Q: What surface of the target does this nanobody cover?

A: It covers a mostly helical patch, with adjoining loops and a short stretch of strand, on an RNA polymerase sigma factor 70 region 1.1 domain-containing protein from Bradymonadales. Leucine and methionine side chains lie there among charged and polar ones. All structures and effects here come from computation, not from experiment.

Q: The target sequence is: MAEEEEEEFGSPEATDFHGRKRELLKHGLEKGELSWTEIQKALPREHLTDTELEVLLFTCKNMGIDVTGDRPR

The starting nanobody is: QLQLVESGGGLVQAGGSMRLSCAASGSVSGYAMGWHRQAPGKQRELVAAIYRGRTKYDDSVKGRFTISRDNTKNTVYLQMNSLKVEDTAVYYCARVEITPEEIVFYWGQGTQVTVSS

Folding the sequences together gives this model.
Amino acid sequence: MAEEEEEEFGSPEATDFHGRKRELLKHGLEKGELSWTEIQKALPREHLTDTELEVLLFTCKNMGIDVTGDRPR
Amino acid sequence: QLQLVESGGGLVQAGGSMRLSCAASGSVSGYAMGWHRQAPGKQRELVAAIYRGRTKYDDSVKGRFTISRDNTKNTVYLQMNSLKVEDTAVYYCARVEITPEEIVFYWGQGTQVTVSS
């Protein structure tokens, strides 16, 4: 039986965040990797909770995207 | 709706080989496709992924497993060699779809792989 998973949508800020995240991940798929610099440019730290970052990294892992460089604090 | 149907699982002795297939009701070309597995009591985890010409493997299977695809048959394969008891799990085929609104993982029903010593 096929399964489907979706992220929840919320406020307009969450929608903009999801849009930036989608474009970042699309870019990562095209290259096979994302640097921490690229991640922070697309998703600045002031817009990103620790939980959201861990979810992003888990998503990259499950999409086969290598995250490169030094993880910032 | 996209449907993913896994097949090829079963019982195999350690050291043996097995090939899993994932038949898709739509195109697999241009999408990130992958195999994940879930052992009893554990989280579902990536085993292998393929996007265009790039592949990625979990370290535990690297050198033993090979992911491939046949775009004309809309099918993704997982060739598993030198199987170990710890490879025992339900194996799921997945397609990742990025839409304007969300990131969606489409999963098949899974196929059981049991490796006996």

Numbering runs sequentially along each chain, without an antibody scheme. Each step is compared with the reference, the best design so far. What does K56Y in the binder's CDR2 do?

A: Predicted binding is about the same, so the reference stays. K56 rests against target G64 and forms a salt bridge with target D66. Tyrosine keeps only the G64 contact, and the binder shifts, its framework H36 trading a hydrogen bond to target N62 for packing. The salt bridge appears dispensable here.

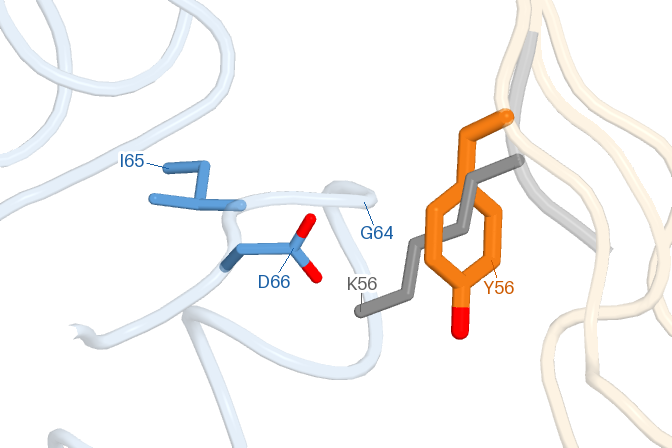
K56Y beside target G64, I65 and D66, with the old side chain gray, the new one orange and target residues blue. Each close-up shows one of several predicted models, with close polar atoms joined by dashes; some don't hold up in repeat predictions, and the text doesn't count them.

Q: What about R52Y and R54Y in CDR2, with T99W in CDR3?

A: This is expected to be a weaker binder. In the reference, R54 hydrogen-bonds to the backbone of target L29 and lies against K31 and G32. Binder R52 grazes target E30, and the T99 backbone bonds to target R22. The variant has no reliable placement, and the loss cannot be assigned to one replacement.

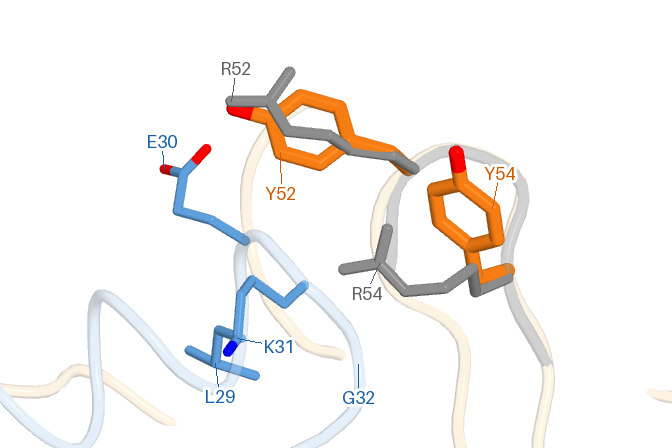
R54Y and R52Y, laid onto the reference pose, near target L29, E30, K31 and G32.

Q: And R54E alone?

A: Predicted binding is weaker. No dependable pose shows what becomes of the arginine's contacts. Glutamate cannot donate a hydrogen bond to a backbone carbonyl, and it brings negative charge near target E30, either of which could account for the loss.

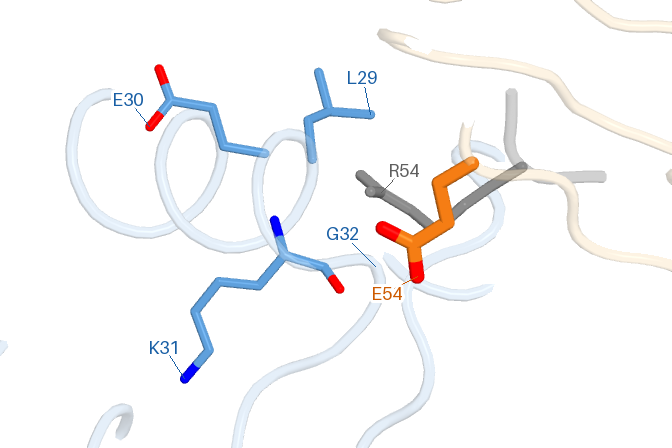
R54E beside target L29, E30, K31 and G32.

Q: How does E101R in CDR3 fare?

A: It leaves predicted binding essentially unchanged. The backbone hydrogen bond from E101 to target R22 gives way to a glancing contact, while binder I98 picks up target M63. The charge at position 101 seems to matter little.

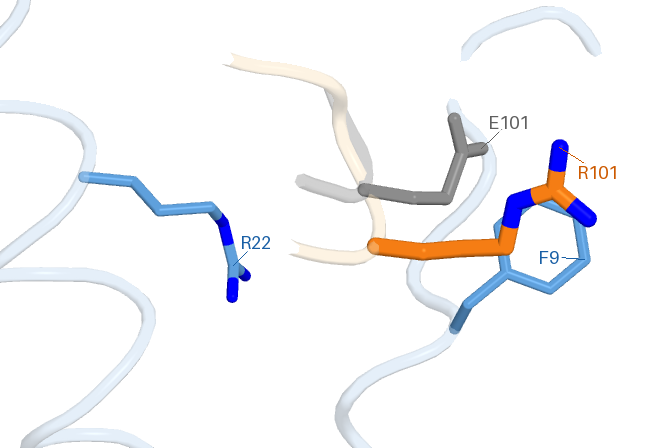
E101R with target F9 and R22.

Q: What happens with T99P in the same loop?

A: The design is expected to bind about as well. Proline only brushes target R22, where the threonine's backbone makes a hydrogen bond, so that bond also looks optional.

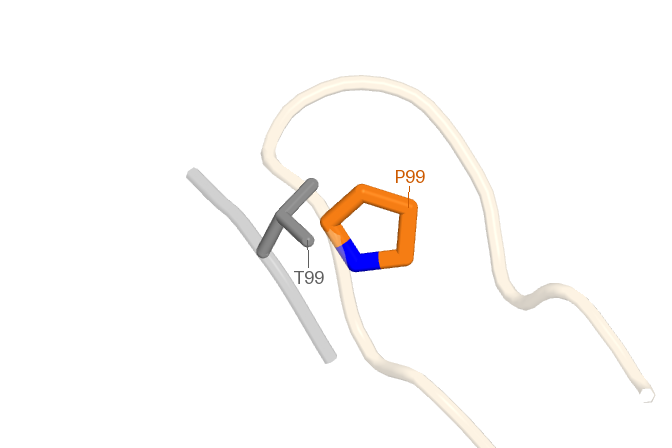
T99P, with no target residue close enough to be drawn.

Q: Suppose a step combines Y51Q and K56N in CDR2 with T99I?

A: That gives weaker predicted binding. Binder Y51 normally lies against target L29 and E30, K56 pairs with target D66, and T99 bonds to target R22. The variant's contacts are uncertain. Losing the aromatic ring over L29 is a plausible cause, though this step does not isolate it.

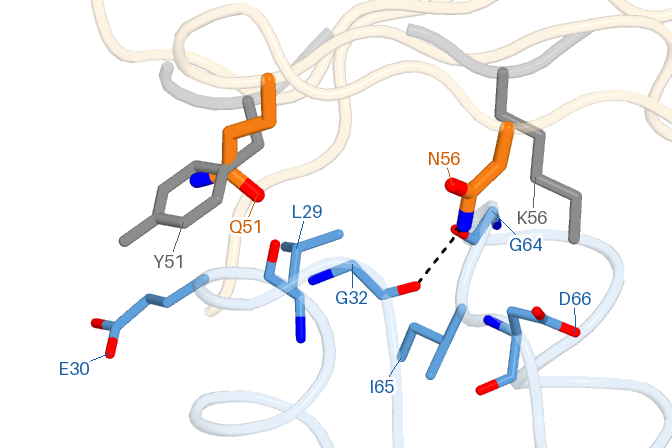
K56N and Y51Q near target L29, E30, G64 and D66.

Q: What do P100G, E101R and V104I do to CDR3?

A: They make no real difference to predicted binding. Glycine keeps the proline's backbone hydrogen bond to target R22, a bond that needs no particular side chain. R101 loses steady contact with the target, and neither valine nor isoleucine at 104 has any.

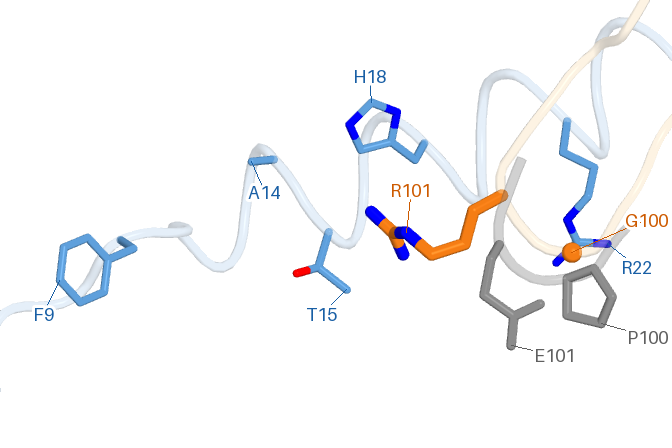
E101R and P100G near target F9, H18 and R22.

Q: How about Y51P with E102D and Y106N?

A: A weaker binder is expected, and its position on the target is unresolved. In the reference's CDR3, E102 hardly reaches target R22 and Y106 makes no lasting contact. Suspicion therefore falls on Y51P, which removes the ring from target L29 and E30 and may distort CDR2, but the others could contribute.

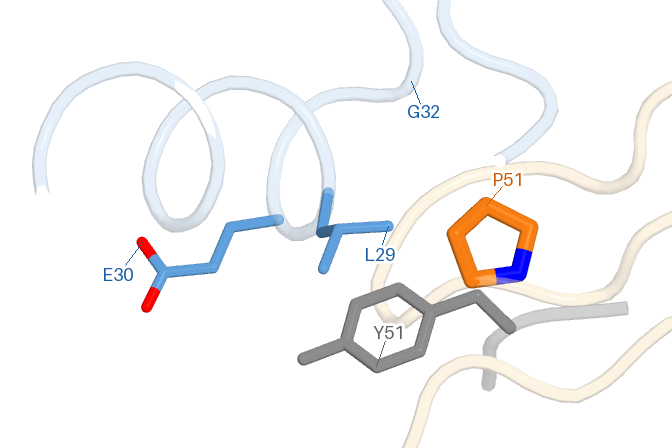
Y51P beside target L29, E30 and G32.

Q: What comes of A32I in CDR1?

A: Binding is predicted to be weaker. Alanine sits against target L29, whereas the isoleucine variant finds no convincing pose. A side chain that branches so near the backbone may fit this spot poorly.

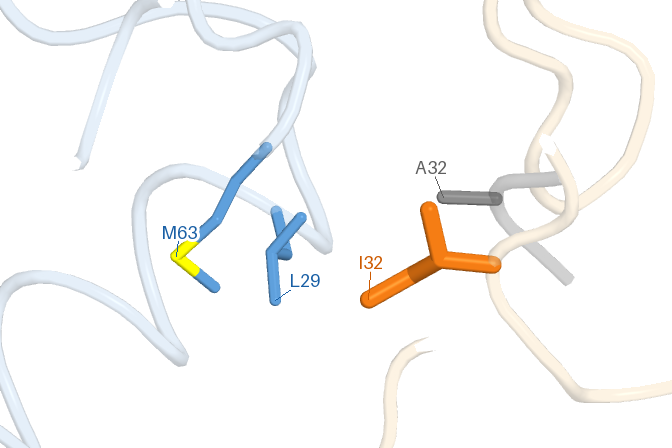
A32I with target L29 and M63.

Q: And T99L, V104Y and F105M together in CDR3?

A: Predicted binding holds roughly level. The pose shifts, L99 only skims target R22, and Y104 has no steady partner. Binder F105 packs against target N62, which methionine scarcely reaches. The contacts do not explain why these losses cost so little.

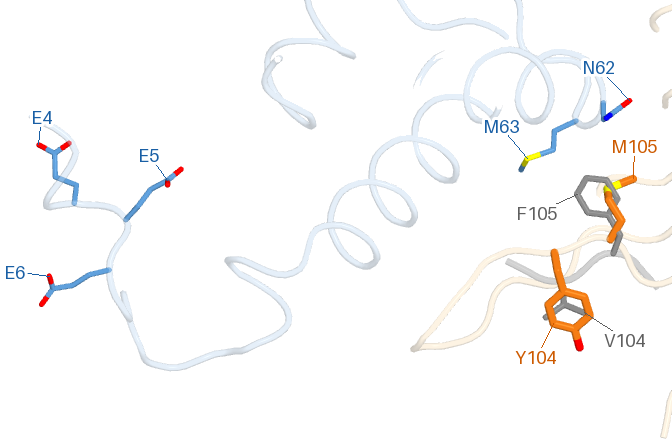
F105M and V104Y with target E4, E5, E6, N62 and M63.

Q: What follows from I98T, E102D and I103A, also in CDR3?

A: The result is weaker predicted binding. Binder I98 lies against target R22 and K26, and binder I103 against target K21 and L25. The variant cannot be placed with confidence. Smaller side chains probably give up nonpolar contact with the leucine and the long stems of the basic residues, though their separate effects are unknown.

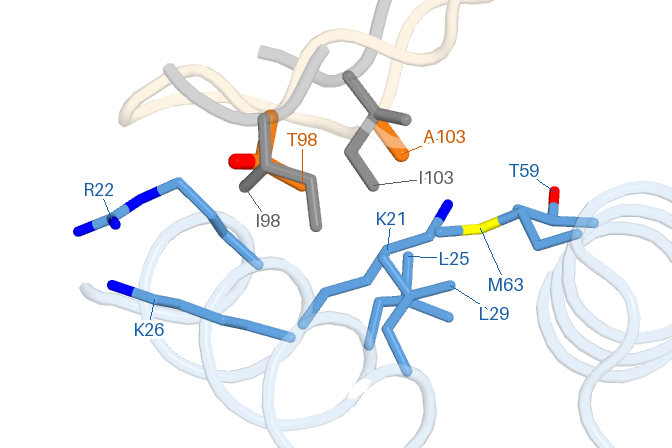
I98T and I103A near target K21, R22, L25 and K26.

Q: What does A32N do?

A: Predicted binding is stronger, and this design becomes the reference. Asparagine keeps the contact with target L29 and adds a hydrogen bond to the backbone of M63. As the pose shifts, binder I98 gains target M63, and binder H36 packs against target N62 instead of bonding to it. The gain plausibly comes from the new bond, the adjusted fit, or both.

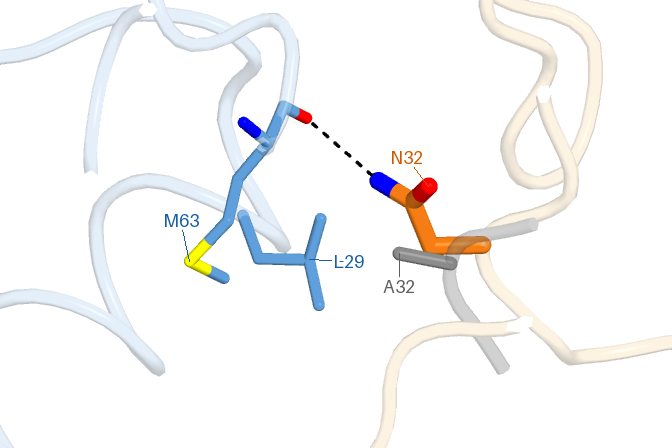
A32N with target L29 and M63.

Q: From there, what about N32L, R54Q and P100L?

A: Expected binding is comparable, so the reference keeps N32. Leucine at 32 loses the hydrogen bond but touches both target L29 and M63, which may compensate. Q54 retains the bond that R54 now makes to the backbone of target E30, without the packing against K31 and G32. The L100 backbone still bonds to target R22.

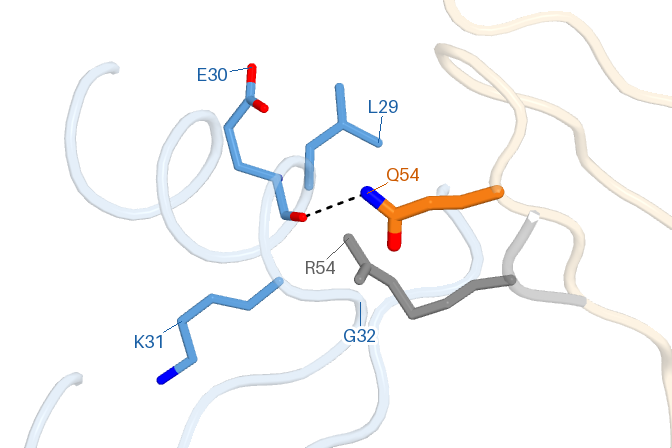
R54Q beside target L29, E30, K31 and G32.

Q: How does Y51F compare?

A: There is little change in predicted binding. Y51 hydrogen-bonds to target E30 in this reference. Phenylalanine gives that up but still covers L29 and E30, suggesting that the ring matters more than its hydroxyl.

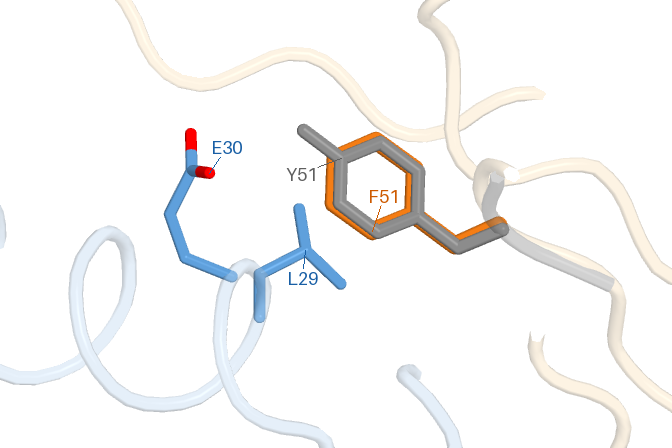
Y51F against target L29 and E30.

Q: And I98Y?

A: It is expected to be a weaker binder. Isoleucine now nestles among target L25, K26 and M63. Tyrosine keeps K26 and reaches L29 but loses L25 and M63, so the long, flat ring seems a poorer match for this nonpolar patch.

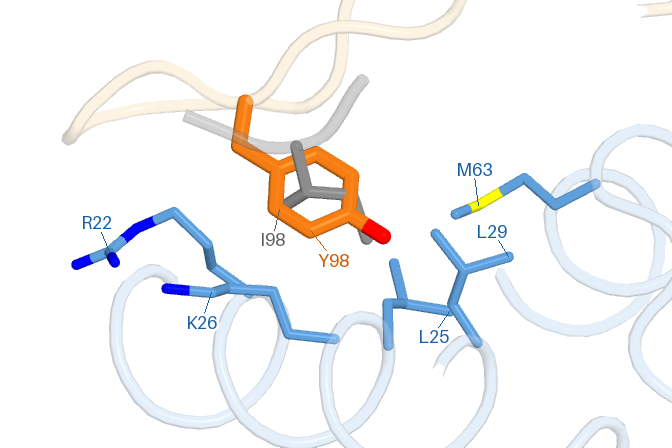
I98Y among target R22, L25, K26, L29 and M63.

Q: What is the effect of R52G, K56N and F105W?

A: Predicted binding is far stronger, and all three replacements enter the reference. G52 gives up the arginine's salt bridge with target E30, and binder Y51 loses its hydrogen bond there. N56 stays against target G64 and exchanges the D66 salt bridge for hydrogen bonds to D66 and the G64 backbone. W105 extends the phenylalanine's contact with target N62 to M63.

Elsewhere, the backbone of binder framework L46 bonds to target N62, while binder V96 and I103 gain target L29 and M63, respectively. A shorter polar side chain and a broader ring may let the surfaces sit closer, but no single replacement can take the credit.

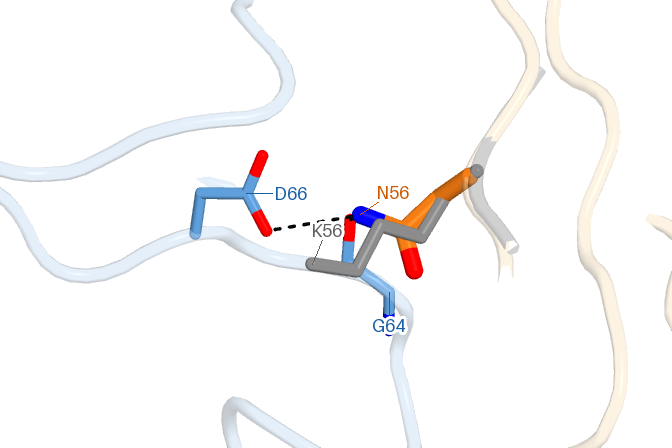
K56N beside target G64 and D66.

Q: What about P100Q, I103F and W105R on that design?

A: A far weaker binder is predicted, with no trustworthy pose. In the reference, the P100 backbone bonds to target R22, I103 touches target R22 and M63, and W105 covers target N62 and M63. Since position 100 tolerates glycine and leucine, disrupted packing around M63 is the likelier cause.

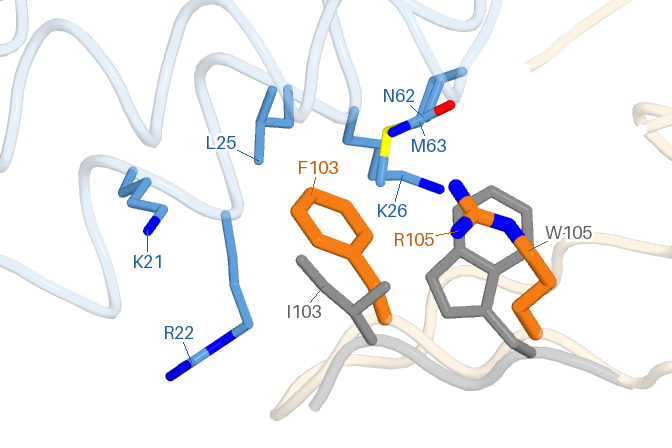
I103F and W105R, laid onto the reference pose, near target R22, L25, N62 and M63.

Q: How do N32W, E101R and I103N fare?

A: Predicted binding is much weaker, so the reference stands. W32 keeps target L29 and adds packing and a backbone hydrogen bond at M63. N103 keeps target M63 but loses R22, and R101 brushes target H18 instead of R22.

Binder H36 gains a bond to the backbone of target N62, but binder L46 and R54 lose theirs to target N62 and L29, and binder D58 loses a salt bridge with target K61. The bulky tryptophan may gain local contact at the expense of the wider fit, although losing the isoleucine could matter as much.

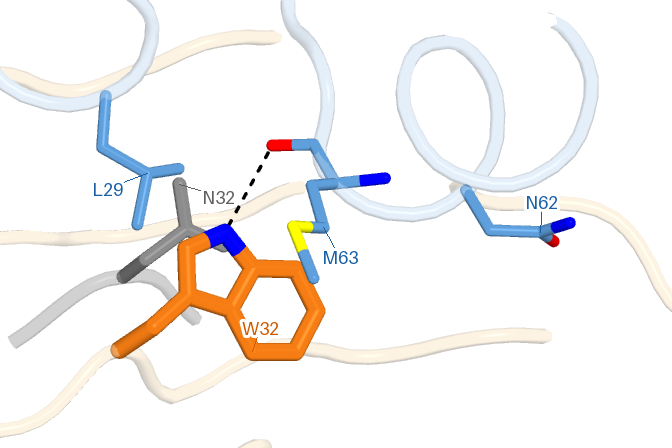
N32W with target L29, N62 and M63.

Q: Which design comes out best overall?

A: The one carrying A32N, R52G, K56N and F105W. It is expected to be a far stronger binder than the start, with moderate confidence in its modelled interface.

Its sequence is: QLQLVESGGGLVQAGGSMRLSCAASGSVSGYNMGWHRQAPGKQRELVAAIYGGRTNYDDSVKGRFTISRDNTKNTVYLQMNSLKVEDTAVYYCARVEITPEEIVWYWGQGTQVTVSS

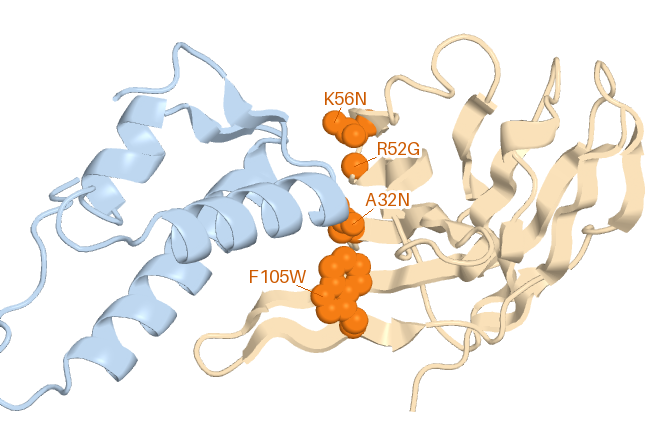
The whole final complex, with the target pale blue, the binder pale orange and side chains that differ from the start as orange spheres.

Q: What does this target want from a binder?

A: The predictions favor nonpolar cover over target L25, L29 and M63. The binder supplies it with aliphatic V96, I98 and I103, an aromatic ring at 51, and W105 across target N62 and M63, with a compact asparagine at 32 beside target L29.

Around that core, they favor hydrogen-bond donors: binder R54 for the target backbone from L29 to K31, and binder N56 for target G64 and D66. Binder D58 pairs with target K61, and the backbones of binder L46 and P100 bond to target N62 and R22. Binder positions 99 to 101 and 104 accept varied side chains.

The predictions argue against glutamate at 54, isoleucine at 32 and tyrosine at 98. Less certainly, because the replacements come in groups, they disfavor removing the ring at 51, replacing the isoleucines at 98 and 103, and placing tryptophan at 32 or arginine at 105.